The target is the bacterial ribosomal protein S18 acetylase RimI.

Target sequence: MGFTVRIAVAGDYEAVAKIMYQVQKLHVDWRPDIYQDNPYFFDEDYYSFLLDKGSMYVAETEGKVVGVLGIDRRHIENPAQVTRDVIFIDSMAVDAEYRGKGIGHLFFDKVKAIKEEEGLDGIELQVNARNAAAREMYRKCGFTEKSINMELL

Starting nanobody, numbered sequentially along the chain: QVQLVESGGGLVQAGDSLTLSCAASGRTSNTLYLGWFRQHPGKEREFVASISVSRGTTYYADSVKGRFTISRDDVKNMVYLQMNSLKPEDTAVYYCAALTYTPRIFGRQPTYYWGQGTQVTVSS

Structure prediction before any mutation:
């Protein structure tokens, strides 16, 4: 089974929204005090907005969309910090039926290619503290901790 | 930074029509919706109409549905509010608004930008 990563298009909305809702349910399970179960949280107006920004990619196999990669290009420039440009991985999600088939690595390869092509300074992400599987995968991909957000409830 | 400049307000009689215009400039690339709010004397601003930039989907408050029409010209970065069958209760300062977001799937952070407002007065 072969997978292709490509830029998302308008026709991908239903498949993308399905996958993003699977991720939303995981967040609700981990932190119901933060995330709510809303199957319409990712509406088509917002999807179209993200498409216009060139910030969405999909993984597909045999014409079926089975993964979503959302990125955000960030320019950091302020008096306290070194000026830099980074890619932030907003979401890296795979349809539940297609997990464990290397799609995540394929998405990471895509992000690395963009970083190199655009001469960017780094790749950043934020991962839920309770998502042990993703944290281990990112560590194996060479990520290190940049900062830790802590809370007192 | 989005900058918004309204025009087209004035004094009209009940039943008349009026078109408001809004010129949007500056950093408009993160704008999801452009729209109109209005503020009656002593009241909070209330939603009137909006249009999504990417799809052109329109939304209206119940009080204006069927009477007001929002549209935009992408090339000129203009937003219009056609107000038909005006009533005295439509009297308000009308504000053009832009709702912007950081383009992320999760952790959306909305920011509103406002114009200076234009007065619409509808006499009975």

All structures here are computed, and every verdict on binding comes from a prediction about the interface, not a measurement.

## Design 1: R104M

With the starting nanobody as the template, what does R104M in CDR3 do?

Result: Predicted binding is essentially unchanged, and the template stays. Methionine removes a positive charge near target Arg74, keeps the backbone hydrogen bond to target Tyr46 and gains contact with target Phe88. Binder Ile105 loses contact with target Met56, which may offset these benefits.

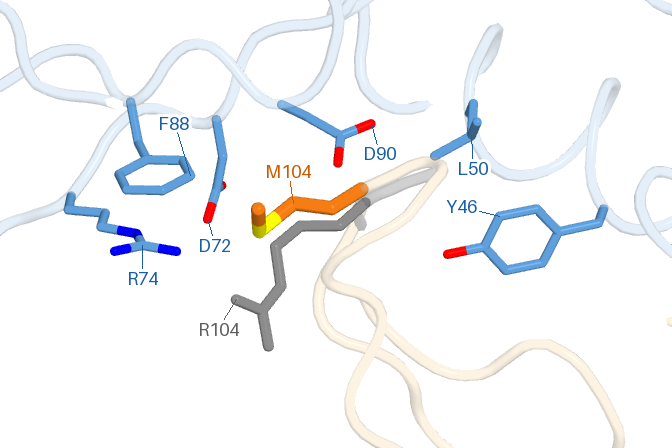
R104M near target Tyr46, Arg74, Phe88 and Asp90, with the old side chain gray, the new one orange and target residues blue. Only one of the repeated predictions is pictured each time, with dashes for its possible hydrogen bonds; the discussion ignores those that don't recur across predictions.

## Design 2: Y59R

How does Y59R in CDR2 fare?

Result: The mutation is predicted to be tolerated, but is not adopted. Binder Tyr59 and Tyr33 both give up hydrogen bonds to target Asp45, and the arginine finds no lasting partner. The Tyr59 bond therefore seems dispensable.

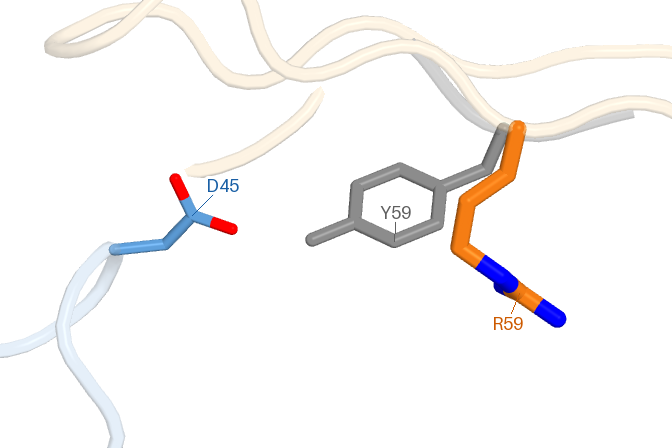
Y59R beside target Asp45.

## Design 3: S29D and R104P

What follows from pairing S29D in CDR1 with R104P in CDR3?

Result: Predicted affinity is higher, and this design becomes the template. Binder Asp29 turns a hydrogen bond to target Lys53 into a salt bridge. Pro104 removes the binder's charge near target Arg74 and may stiffen the loop. Backbone hydrogen bonds to target Tyr46 disappear, but binder Ile105 now rests against target Tyr46 and Leu50. Neither mutation can be credited alone.

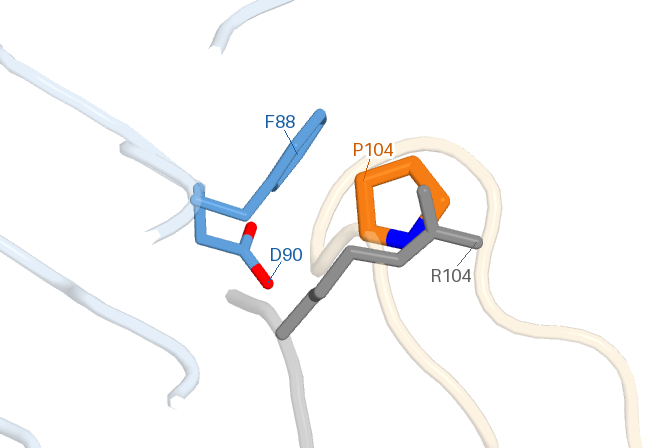
R104P near target Phe88 and Asp90, with the old binder overlaid on the new pose.

## Design 4: F106W and R108G

How do F106W and R108G, both in CDR3, perform together?

Result: The pair is inferior by the score and is dropped. Tryptophan retains the phenylalanine's contacts, reaches target Tyr35 and Ser91, and hydrogen-bonds to target Gln24. Glycine forfeits the arginine's hydrogen bond to the target Phe41 backbone and its contact with target Tyr46. That loss may outweigh the gains, though tryptophan's own effect is not isolated.

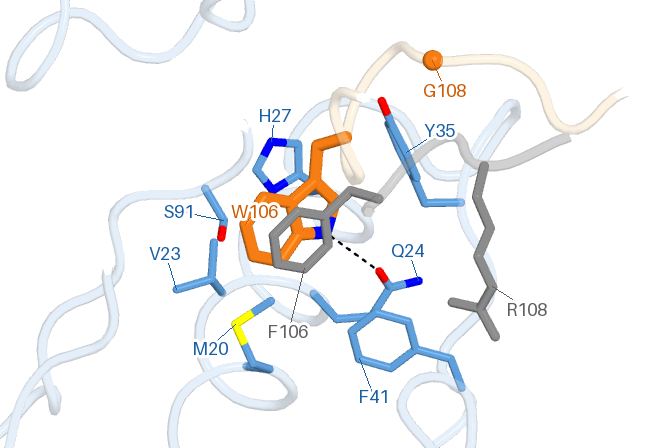
F106W and R108G with target Met20, Gln24, Tyr35, Phe41 and Ser91.

## Design 5: I105L

Does moving a side-chain branch through I105L in CDR3 matter?

Result: Predicted binding is sharply reduced, so the template keeps Ile105. Isoleucine nestles among target Met20, Phe42, Tyr46 and Leu50, with a backbone hydrogen bond to target Asp90. The leucine variant cannot be placed reliably, which suggests that shape matters here as well as hydrophobicity.

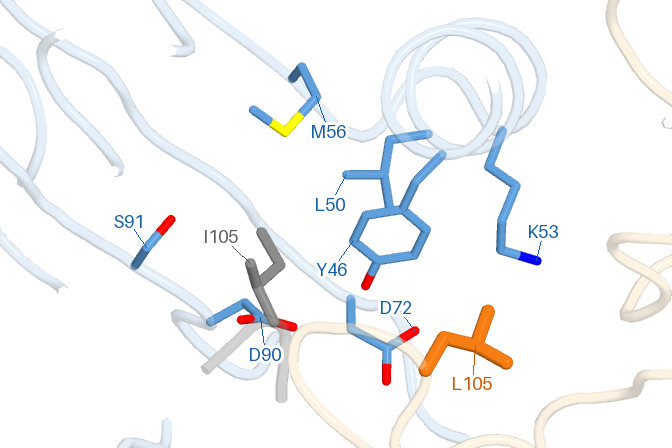
I105L overlaid on the template's pose, near target Tyr46, Leu50, Met56 and Asp90.

## Design 6: R55N

What is the effect of R55N in CDR2?

Result: It is predicted to be very damaging and is discarded. Binder Arg55 lies along target Glu44, Asp45 and Ser48, forming a salt bridge with Asp45. The variant has no dependable pose, but a short, neutral asparagine is probably a poor match for this acidic helix.

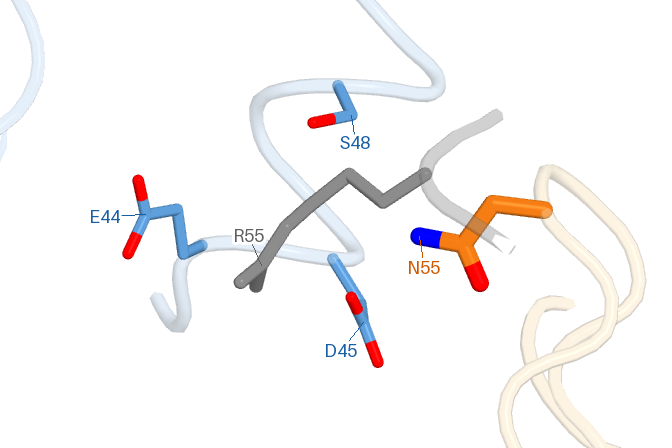
R55N beside target Glu44, Asp45 and Ser48.

## Design 7: Y33H

What does Y33H in CDR1 do?

Result: Predicted affinity is far lower, and binder Tyr33 stays. Tyrosine both leans on target Asp45 and hydrogen-bonds to it. The smaller histidine may be unable to do both, although its complex is too uncertain to confirm this.

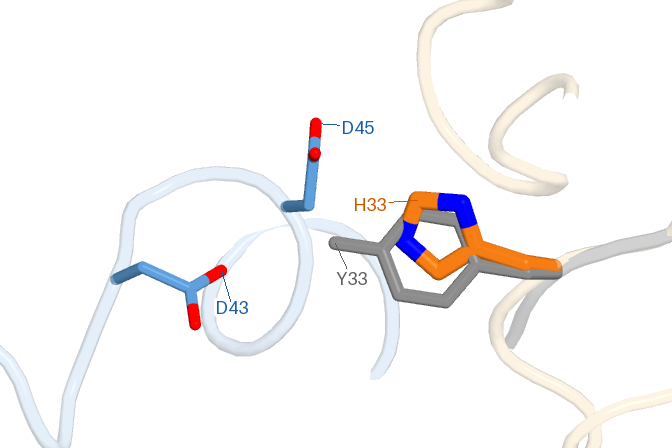
Y33H overlaid on the template's pose, near target Asp43 and Asp45.

## Design 8: R108L

How does the template respond to R108L in CDR3?

Result: The mutation is predicted to weaken binding greatly and is left out. No trustworthy pose emerges. Leucine's side chain cannot donate arginine's hydrogen bond to the target Phe41 backbone, a plausible cause.

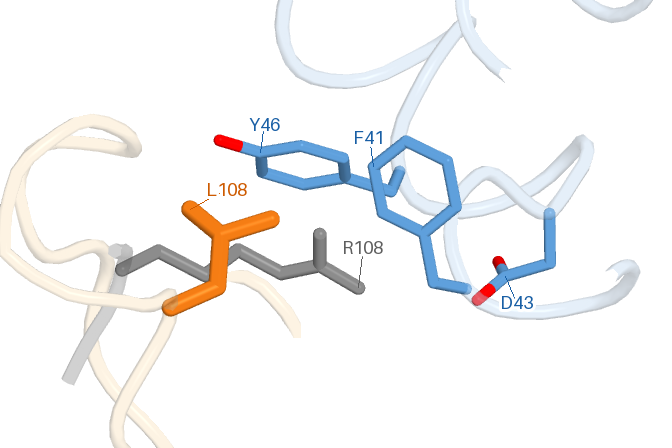
R108L overlaid on the template's pose, near target Phe41, Asp43 and Tyr46.

## Design 9: Y33R and R55G

What if Y33R adds an arginine to CDR1 while R55G removes one from CDR2?

Result: This design is far inferior by the score, and the template stands. Both original residues engage target Asp45, and without them the nanobody has no convincing placement. Relocating the charge apparently does not replace those contacts, though either mutation could be responsible.

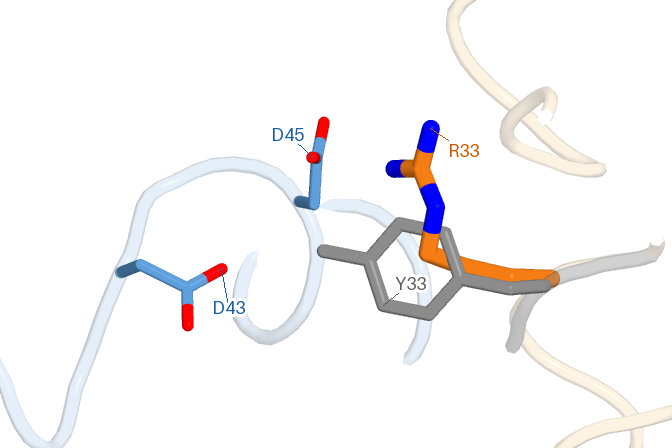
Y33R overlaid on the template's pose, near target Asp43 and Asp45.

## Design 10: S54D

What comes of S54D in CDR2?

Result: Predicted binding is much reduced, so binder Ser54 remains. Serine sits against target Ser48 and hydrogen-bonds to target Asp52 and the Phe49 backbone. The variant's pose is unresolved, but aspartate would probably be repelled by target Asp52.

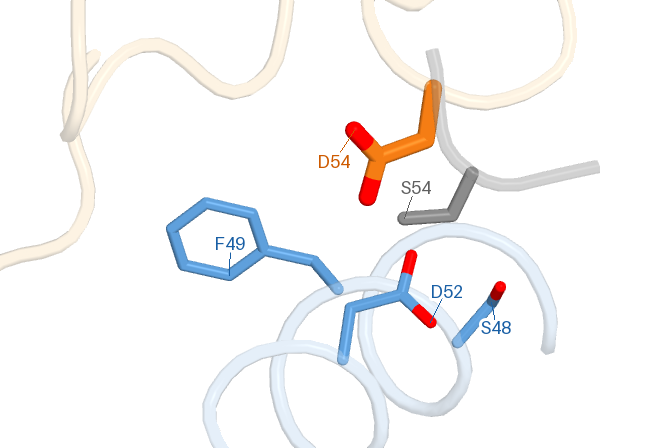
S54D beside target Ser48, Phe49 and Asp52.

## Design 11: L99R

How does L99R, near the start of CDR3, affect the design?

Result: It is predicted to be highly damaging and is not kept. Leucine makes no persistent target contact, and arginine only grazes target Phe41, Asp43 and Tyr46. The nanobody shifts, and its Leu32 and Tyr33 lose interactions with target Asp45. Binder Leu99 may support the interface indirectly.

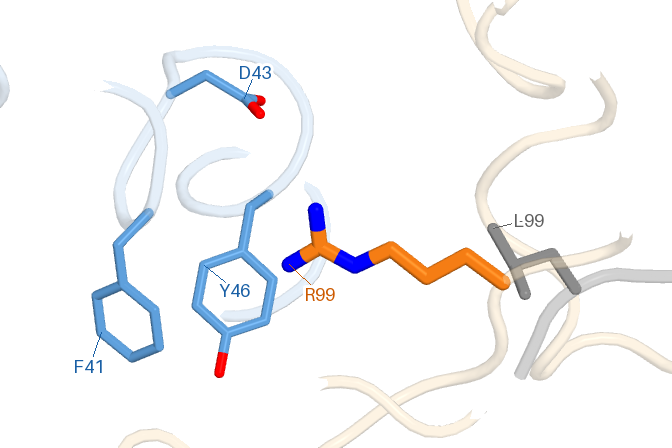
L99R near target Phe41, Asp43 and Tyr46.

## Design 12: R108Y

What happens when R108Y adds an aromatic ring to CDR3?

Result: Predicted affinity is much lower, and the template is retained. Tyrosine preserves contact with target Tyr46 but lacks the hydrogen bond to the target Phe41 backbone. Packing alone seems insufficient here.

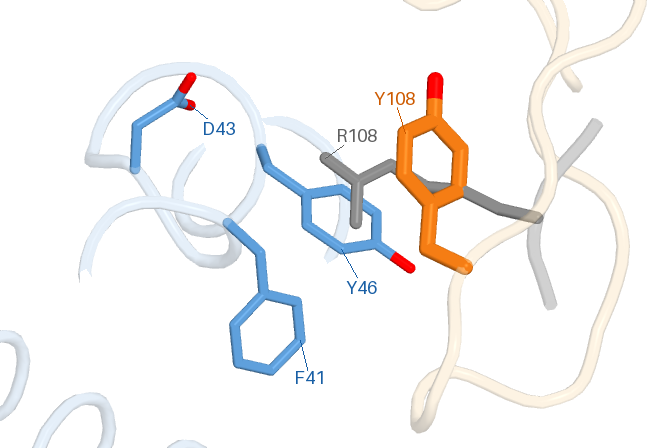
R108Y beside target Phe41, Asp43 and Tyr46.

## Design 13: I105M

How does I105M in CDR3 compare with the template?

Result: It is far inferior by the score and is set aside. Methionine still meets target Met20, Phe42 and Tyr46 and keeps the backbone hydrogen bond, but no longer fits against target Leu50 and Asp90. As with leucine, the likely problem is losing isoleucine's compact, beta-branched shape.

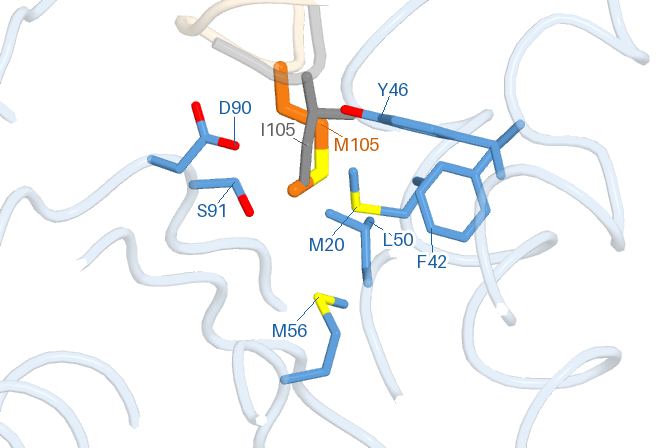
I105M among target Met20, Phe42, Tyr46, Leu50 and Asp90.

## Design 14: L32I

What does L32I in CDR1 change?

Result: Predicted binding is improved, making this the template. Isoleucine keeps leucine's contacts with target Tyr46 and Phe49, though not with Asp45 in this model. Binder Arg108 gains a salt bridge to target Asp43, so the benefit may be indirect.

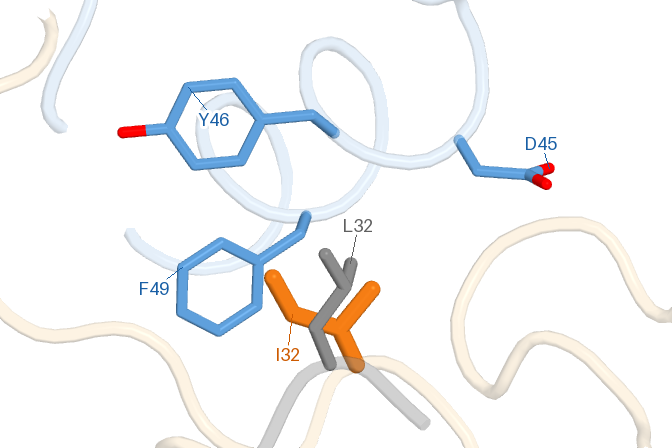
L32I beside target Asp45, Tyr46 and Phe49.

## Design 15: P103G

What is the outcome of P103G in CDR3?

Result: It is predicted to be advantageous and joins the template. Proline only brushes target Asp72, Arg74 and Asp90, and glycine just skims Asp90. Binder Tyr101 gains contact with target Phe49, perhaps because a freer backbone lets the loop settle.

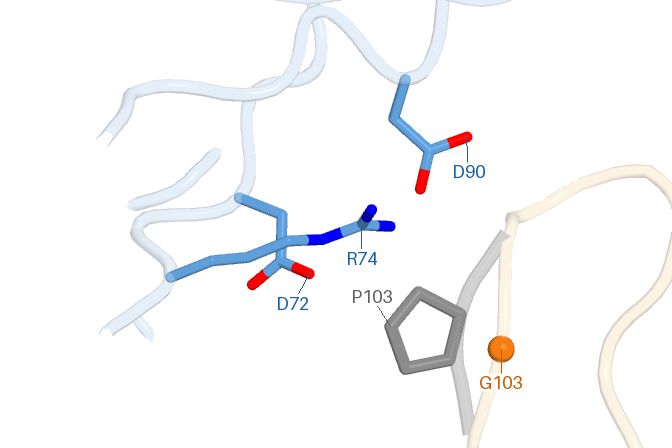
P103G near target Asp72, Arg74 and Asp90.

## Design 16: R108L

How does R108L behave in the updated template?

Result: Predicted affinity is again far lower, and binder Arg108 stays. Its hydrogen bond to target Phe41, salt bridge to Asp43 and contact with Tyr46 all vanish. Leucine offers only a glancing contact with target Gln126.

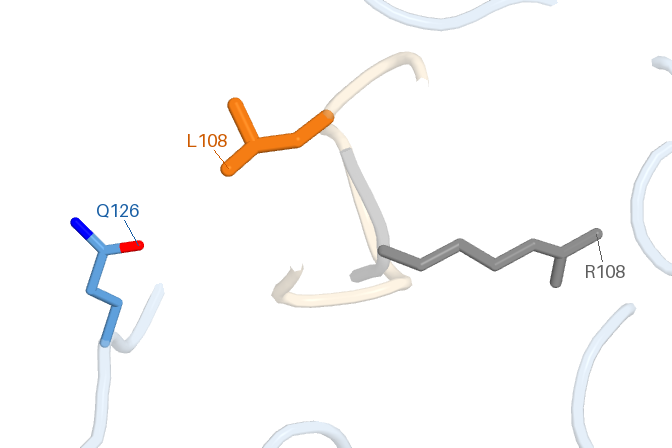
R108L near target Gln126, with the old binder overlaid on the new pose.

## Design 17: R108G

What does R108G do on its own?

Result: It is predicted to weaken binding severely and is rejected. Glycine has no side chain to reach target Phe41, Asp43 or Tyr46, and no reliable complex is found. This supports R108G as a liability in design 4, although the templates differ.

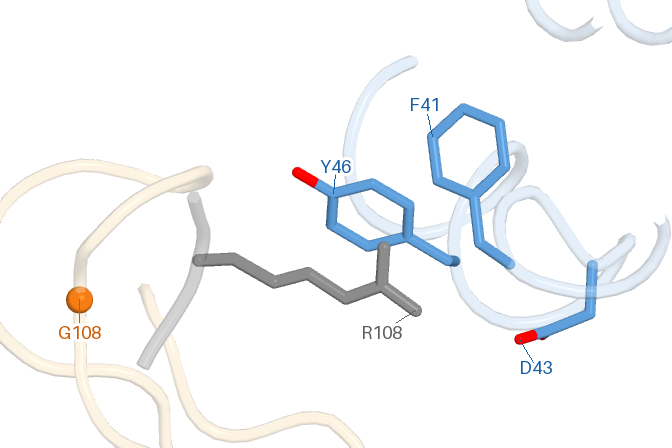
R108G overlaid on the template's pose, near target Phe41, Asp43 and Tyr46.

## What the predictions favor

The best is design 15, which carries S29D, L32I, P103G and R104P. Its interface is confidently modelled, and its predicted binding is far stronger than the starting nanobody's.

Final sequence: QVQLVESGGGLVQAGDSLTLSCAASGRTDNTIYLGWFRQHPGKEREFVASISVSRGTTYYADSVKGRFTISRDDVKNMVYLQMNSLKPEDTAVYYCAALTYTGPIFGRQPTYYWGQGTQVTVSS

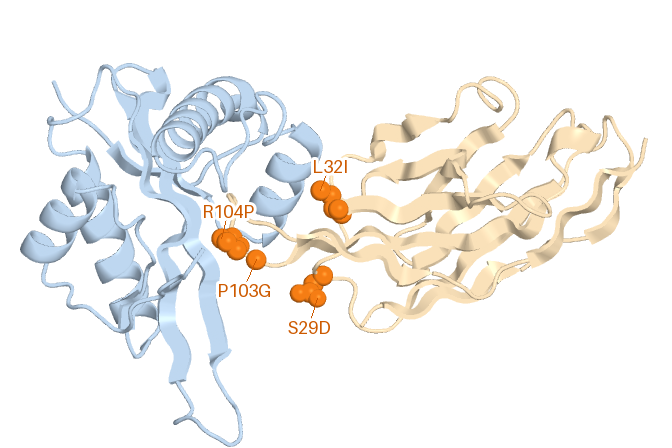
The final complex, with the target pale blue, the binder pale orange and side chains that differ from the start as orange spheres.

In CDR3, the predictions favor isoleucine at 105 against target Met20, Phe42, Tyr46 and Leu50, and arginine at 108 to engage target Phe41, Asp43 and Tyr46 together. Binder Phe106 supplies an aromatic ring beside target Met20, Val23 and Phe41, while binder Ile32 and Tyr101 cover target Tyr46 and Phe49. The favored Gly103 and Pro104 of the binder probably serve loop shape more than contact.

Along the target's acidic helix, the predictions favor hydrogen-bond donors and positive charge: binder Tyr33, Ser52 and Arg55 around target Asp45, and binder Ser54 beside target Asp52. Binder Asp29 complements target Lys53, although its benefit is seen only together with R104P.

The predictions argue against replacing binder Tyr33, Arg55 or Arg108, placing an acid at 54 or arginine at 99, and treating leucine or methionine as equivalent to Ile105.